The target is a HIT domain-containing protein from Sar.

Target sequence: MQEDTIFDKIIRKELPSTPIYEDELCYCFKDINPQAPIHYVLVPKNRDGLTQLSKAEDKHKDLLGHLMVAVSKIANQEPQLKKGYRLIINDGEYGGQTVFHLHIHIIGGVQLSWQTGAPQNC

Starting nanobody (VHH) sequence, numbered sequentially along the chain: EVQLVESGGGLVQPGGSLTLSCAASGFTVSDYLIAWYRQAPGKKRELVAGIGRYGGIFYMDSVKGRFTISRDNAKNSVYLQMNSLRAEDTAVYYCATPGPRLMEGTYDEEAYVLWGQGTLVTVSS

In silico complex, binder last:
Amino acid sequence: MQEDTIFDKIIRKELPSTPIYEDELCYCFKDINPQAPIHYVLVPKNRDGLTQLSKAEDKHKDLLGHLMVAVSKIANQEPQLKKGYRLIINDGEYGGQTVFHLHIHIIGGVQLSWQTGAPQNC
Amino acid sequence: EVQLVESGGGLVQPGGSLTLSCAASGFTVSDYLIAWYRQAPGKKRELVAGIGRYGGIFYMDSVKGRFTISRDNAKNSVYLQMNSLRAEDTAVYYCATPGPRLMEGTYDEEAYVLWGQGTLVTVSS
């Protein structure tokens, strides 16, 4: 049994969030510190050991595929993502991961630059 | 210098109201998430409310309906209007920001890099 993450608390409604999409396997909500006009966070409800993407194994194919399809459903519902969006999955310290619960950032609503990392003071 | 300064705390009777101010200097307040935290004696600091760079507002359940957060860009300030105050609202109130980083764990106080010095709110019962 894994310790609770802040995303577990959000899924259980113990912390406030603005819901965007929810099904039996995943929950998507607005990031409270958005980096673009659209900034959503998609999380699996049960990590099944996925503290981070680098922990993925063959048994996770169905869950990971489900998350990717959920991204497509979410983006199709959001007019501000029609011109495109970017997904970011932070993995590990150099990837900027601080919550060890797999999550996918969905970012858009503006022309995104080619810079792939976020400098600390941008 | 870059700082956040809280003001407006004081002694108030239960059921009363106070408005807290969070003045920012050295940066534009509308470019960042600004959140209010509070710490009651002997308790951990807890999130209260926040206002994001794109206007998103959130409240913790304990204050929803009683507190209102707002931002005045001309004064470079964020405000917390506290109504229907209860003894349980007695705490030192801080405003803080995680800065411009990609969000992870923003509900966690460890993600916040700039803090004000705090303003005391006492609700006498």

All structures and binding outcomes described here are computed predictions, with no experimental measurements behind them.

The first variant combines P98A, R101K and L102V in the binder's CDR3 and is predicted to bind worse than the starting design. Neither sequence can be placed reliably on the target, so no contacts explain the difference, and the starting design is retained.

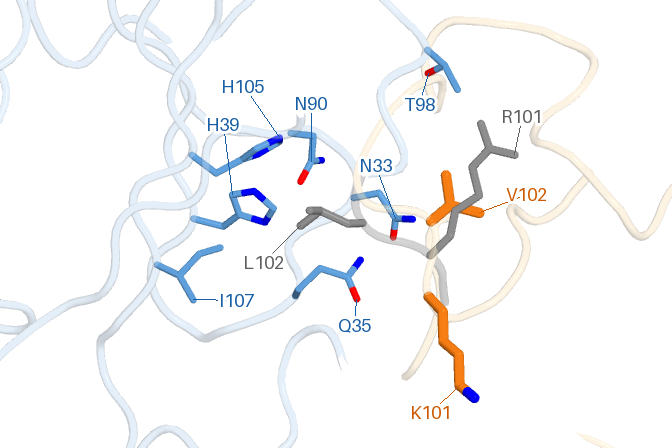
Binder mutations L102V and R101K near target N33, Q35, H39 and H105, with old side chains in gray, new ones in orange and target residues in blue. Dashes in these pictures mark polar contacts in a single prediction; some don't hold up in repeat predictions, and the text doesn't count them.

G99D, also in CDR3, increases predicted affinity and is carried forward. The nanobody now adopts a defined pose, although D99 makes no persistent contact with the target. The benefit may be indirect, since replacing a flexible glycine can narrow the range of shapes a loop adopts.

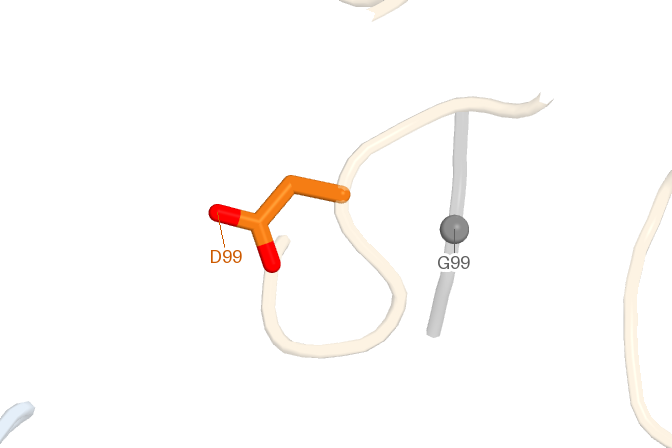
Binder mutation G99D, with no target residue near enough to be drawn.

Added to the G99D design, the CDR3 mutation D108V is predicted to be deleterious. D108 only grazes target I6, and with valine the complex loses its defined pose. A hydrophobic side chain might seem a better neighbor for isoleucine, so this contact does not explain the result.

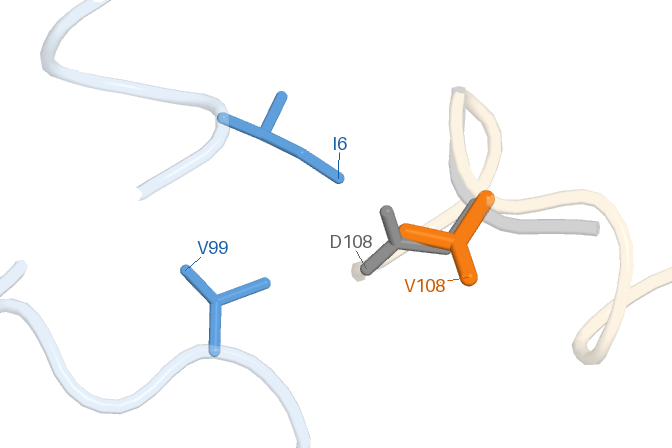
Binder mutation D108V with target I6 and V99.

A variant carrying R53S in CDR2 with M103T and D108I in CDR3 is predicted to bind much worse than the best design so far. Before the change, R53 and D108 lie at the margins of target P34 and I6, respectively, while M103 rests against target I88 and H105. Afterward, no reliable pose emerges. Threonine may be too short and polar to replace methionine there, but its effect cannot be separated from the other two mutations.

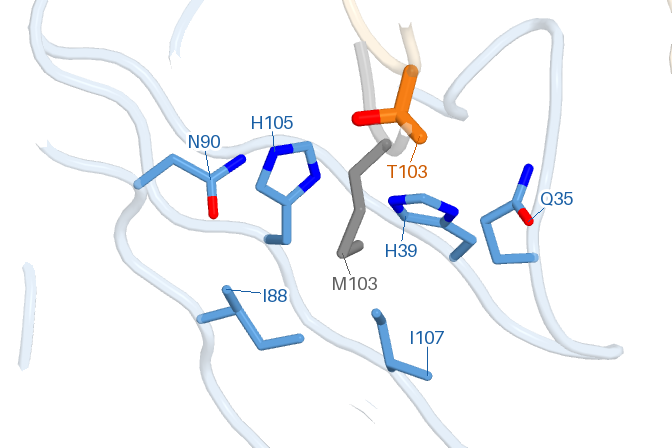
Binder mutation M103T with target Q35, H39, I88 and H105.

With E104R in CDR3, predicted affinity decreases sharply. E104 forms hydrogen bonds with target N90 and H103 and with the backbone of target T98 and V99, and it lies against target Q97 and H103. The arginine variant has no dependable placement. A longer, positively charged hydrogen-bond donor probably cannot serve a site that accommodates a carboxylate acceptor.

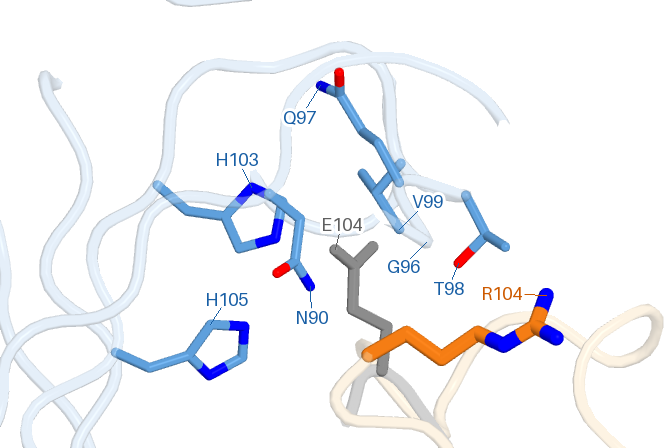
Binder mutation E104R with target N90, Q97, T98, V99 and H103.

T106L, further along CDR3, is computed to be unfavorable. Threonine makes only light contact with target I32, and the leucine variant does not settle into a clear binding mode. Leucine suits isoleucine chemically, so the difficulty may be a lack of room for the larger side chain.

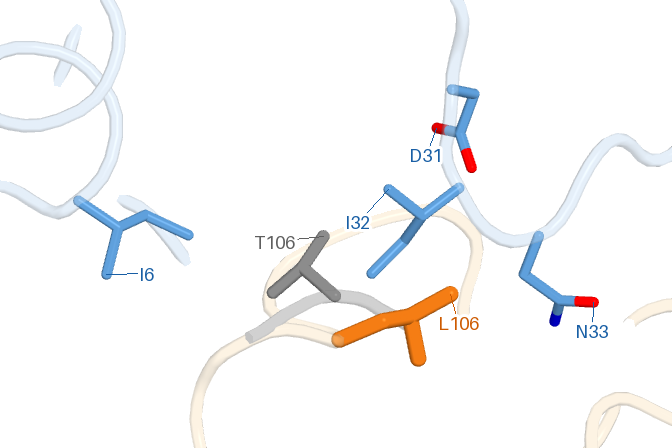
Binder mutation T106L with target I6, D31, I32 and N33.

In CDR2, Y59R lowers predicted affinity. Y59 just brushes target P16, whereas the pose with arginine is uncertain. So marginal a contact offers little explanation, although the tyrosine could help support the binder's own structure.

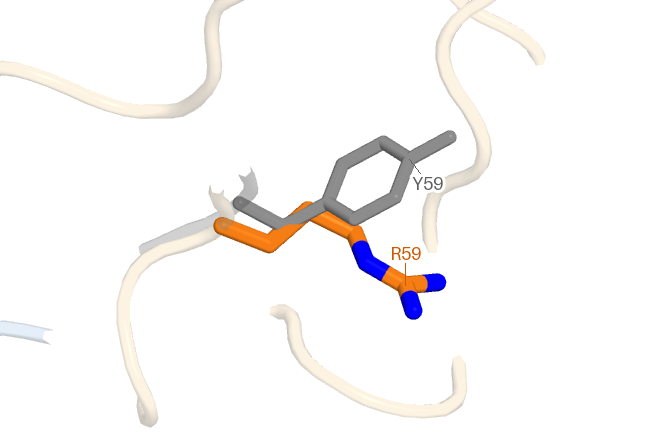
Binder mutation Y59R, with no target residue within drawing range.

The neighboring CDR2 mutation F58W is predicted to be deleterious, leaving G99D alone as the best design so far. F58 sits against target I32, and tryptophan yields no trustworthy pose. Both side chains are aromatic, which suggests that ring size or shape matters on this surface.

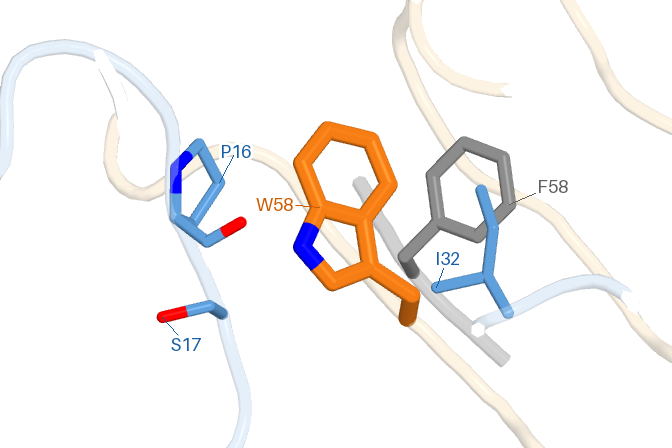
Binder mutation F58W with target P16, S17 and I32.

The G56V variant, again in CDR2, is predicted to bind better and becomes the best design so far. Glycine has no lasting target contact, while valine nestles against target I32 and P34. Binder R53 also gains packing against target P34 and hydrogen bonds to that residue's backbone and to target Q35. A compact hydrophobic side chain plausibly covers this nonpolar patch and steadies the surrounding loop.

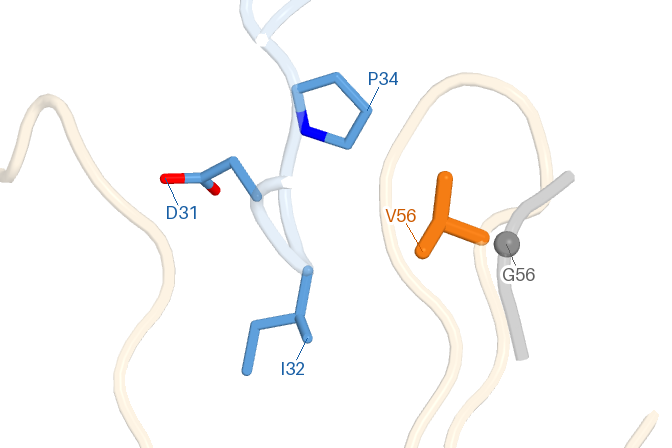
Binder mutation G56V with target D31, I32 and P34.

Together, G52A in CDR2 and T106A and D108L in CDR3 are computed to be favorable, and all three join G56V and G99D. A52 keeps glancing contacts with target I32 and N33 and adds one with target P34. A106 fits against target I32, which threonine only skims. L108 packs against target I6 and T98, where aspartate has just a marginal contact with I6. Elsewhere, binder E104 gains a hydrogen bond to target H105, while binder R53 loses its recently acquired packing and hydrogen bonds.

Closer nonpolar packing probably outweighs those losses, but no single mutation can take the credit. Because D108V alone is predicted to be deleterious in the earlier background, hydrophobicity at position 108 appears insufficient. Leucine's shape or the accompanying mutations may matter.

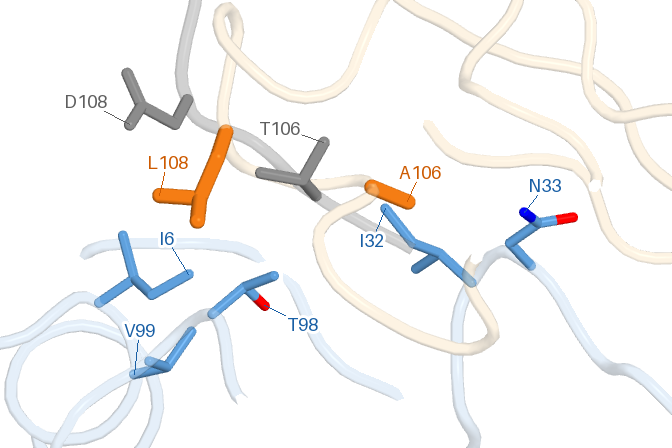
Binder mutations D108L and T106A with target I6, I32, N33 and T98.

L33Q in CDR1 causes a large decrease in predicted affinity relative to this updated design. Both leucine and glutamine lie against target N33, but the variant loses the hydrogen bond between binder E104 and target H105. The local contact does not account for so large an effect. Leucine may help position the binding loops in a way that polar glutamine cannot.

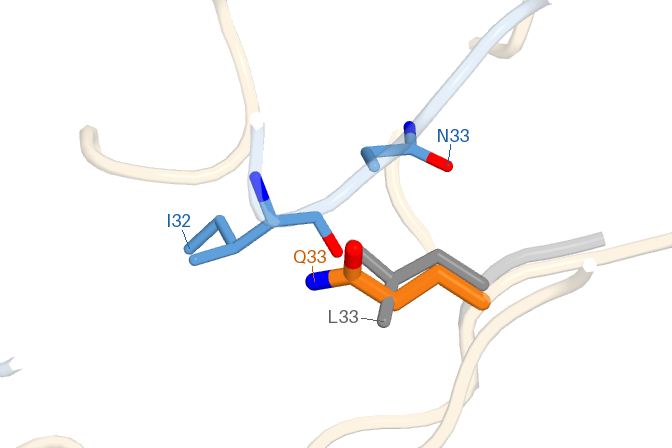
Binder mutation L33Q with target I32 and N33.

V56D in CDR2 is computed to be unfavorable. Valine's packing against target I32 and P34 gives way to contact and a salt bridge with target K30. Other contacts appear between binder L33 and target I32, binder M60 and target L15, and the binder P100 backbone and target Q35. However, E104 loses its hydrogen bonds to the target T98 and H105 side chains, and L108 leaves target T98. The new charge pair apparently fails to compensate for the lost packing and the disturbed CDR3 contacts.

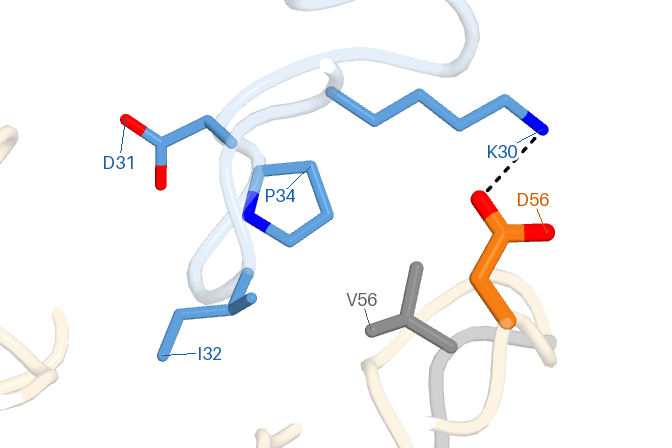
Binder mutation V56D with target K30, D31, I32 and P34.

The CDR3 variant A106D is predicted to bind much worse than the best design so far. Aspartate keeps alanine's contact with target I32 and adds packing and a hydrogen bond with target N33, but it brings a negative charge close to target D31. Binder L108 also loses its packing against target T98. Charge repulsion is a likely cause, and together with T106L the result suggests that this position suits a small, uncharged residue.

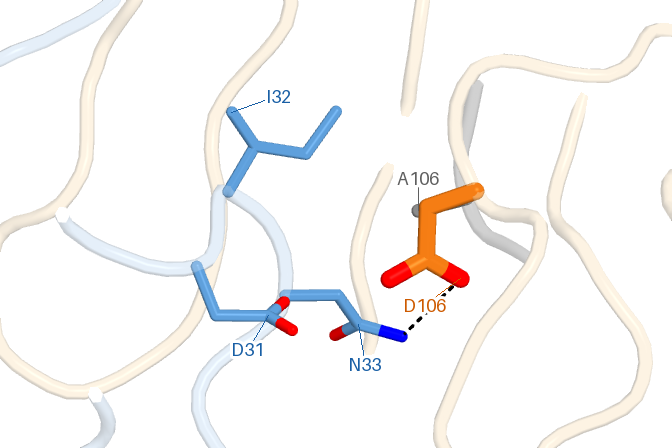
Binder mutation A106D with target D31, I32 and N33.

Combining L33T in CDR1, A52V in CDR2 and E104D in CDR3 is predicted to be strongly deleterious. T33 trades packing against target N33 for a hydrogen bond to the target I32 backbone. V52 presses on target I32 and P34, while binder V56 loses both contacts. D104 retains hydrogen bonds with target T98 and H103 but lacks glutamate's bonds to target N90 and H105 and its packing against target Q97. Binder F58, M60 and P98 gain contacts with target P16, L15 and N33, respectively. Aspartate may be too short to span the polar site, and the two valines may compete for one patch, but neither effect is isolated.

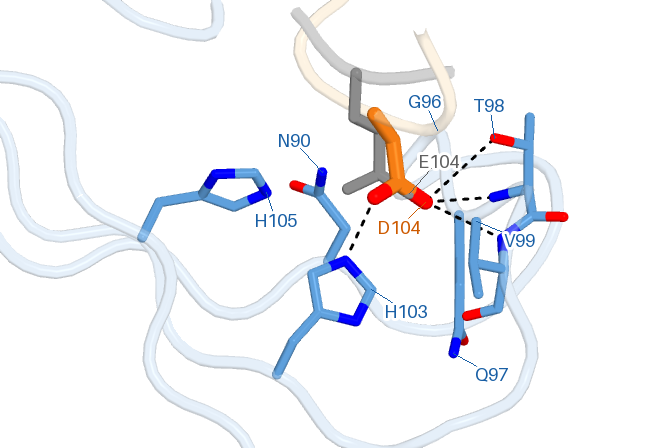
Binder mutation E104D with target N90, Q97, T98, H103 and H105.

When R53M, V56W and F58K are introduced together in CDR2, predicted affinity falls steeply. In the best design so far, R53 grazes target P34, V56 covers target I32 and P34, and F58 also meets target I32. The variant cannot be positioned with confidence. Tryptophan may crowd this patch and lysine may put a charge against a nonpolar surface, though their separate contributions are unknown.

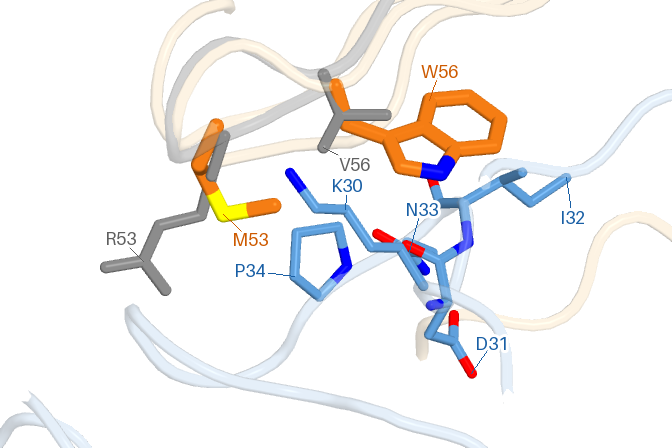
Binder mutations V56W and R53M, with the variant laid onto the earlier design's pose beside target K30, D31, I32, N33 and P34.

The best design overall carries G52A, G56V, G99D, T106A and D108L. It is predicted to bind much better than the starting design, and its interface is modelled with confidence.

Final sequence: EVQLVESGGGLVQPGGSLTLSCAASGFTVSDYLIAWYRQAPGKKRELVAGIARYGVIFYMDSVKGRFTISRDNAKNSVYLQMNSLRAEDTAVYYCATPDPRLMEGAYLEEAYVLWGQGTLVTVSS

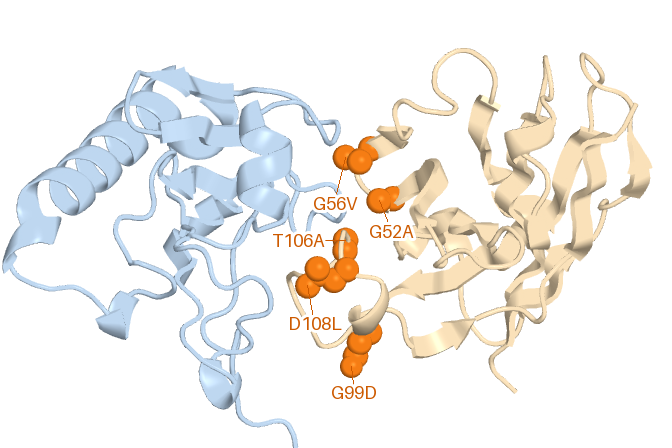
The whole final complex, with the target in pale blue, the binder in pale orange and side chains that differ from the start as orange spheres.

For this target, the predictions favor a binder that pairs a polar anchor with closely fitted nonpolar contacts. The anchor is binder E104, whose charge and reach appear suited to hydrogen bonding with target N90, T98, H103 and H105. Beside it, the long, flexible M103 lies against target Q35, I88 and H105. The target's I32 and P34 patch is best served by a compact hydrophobic residue at binder position 56, phenylalanine at 58 and small, uncharged residues at 106 and probably 52. Leucine is preferred to glutamine at binder position 33, and aspartate to glycine at 99, even without a direct contact there.

Binder L108 covers target I6 and T98, although it is supported only as part of a combination. Binder Y107 packs against target I6, I10, L15 and I32 and hydrogen bonds to the target P16 backbone. Binder Y54 meets target P34, A36 and P37, and framework residue M60 meets target P16. These three residues contribute to the modelled interface, but no variant tests them.

The predictions argue against reversing the charge at binder position 104, and probably against shortening the side chains at 103 and 104. They also disfavor leucine or an acidic residue at 106, aspartate at 56, a larger ring at 58 and arginine at 59. A new salt bridge or hydrogen bond is not expected to help if it sacrifices nonpolar packing, disturbs the glutamate anchor or places like charges together.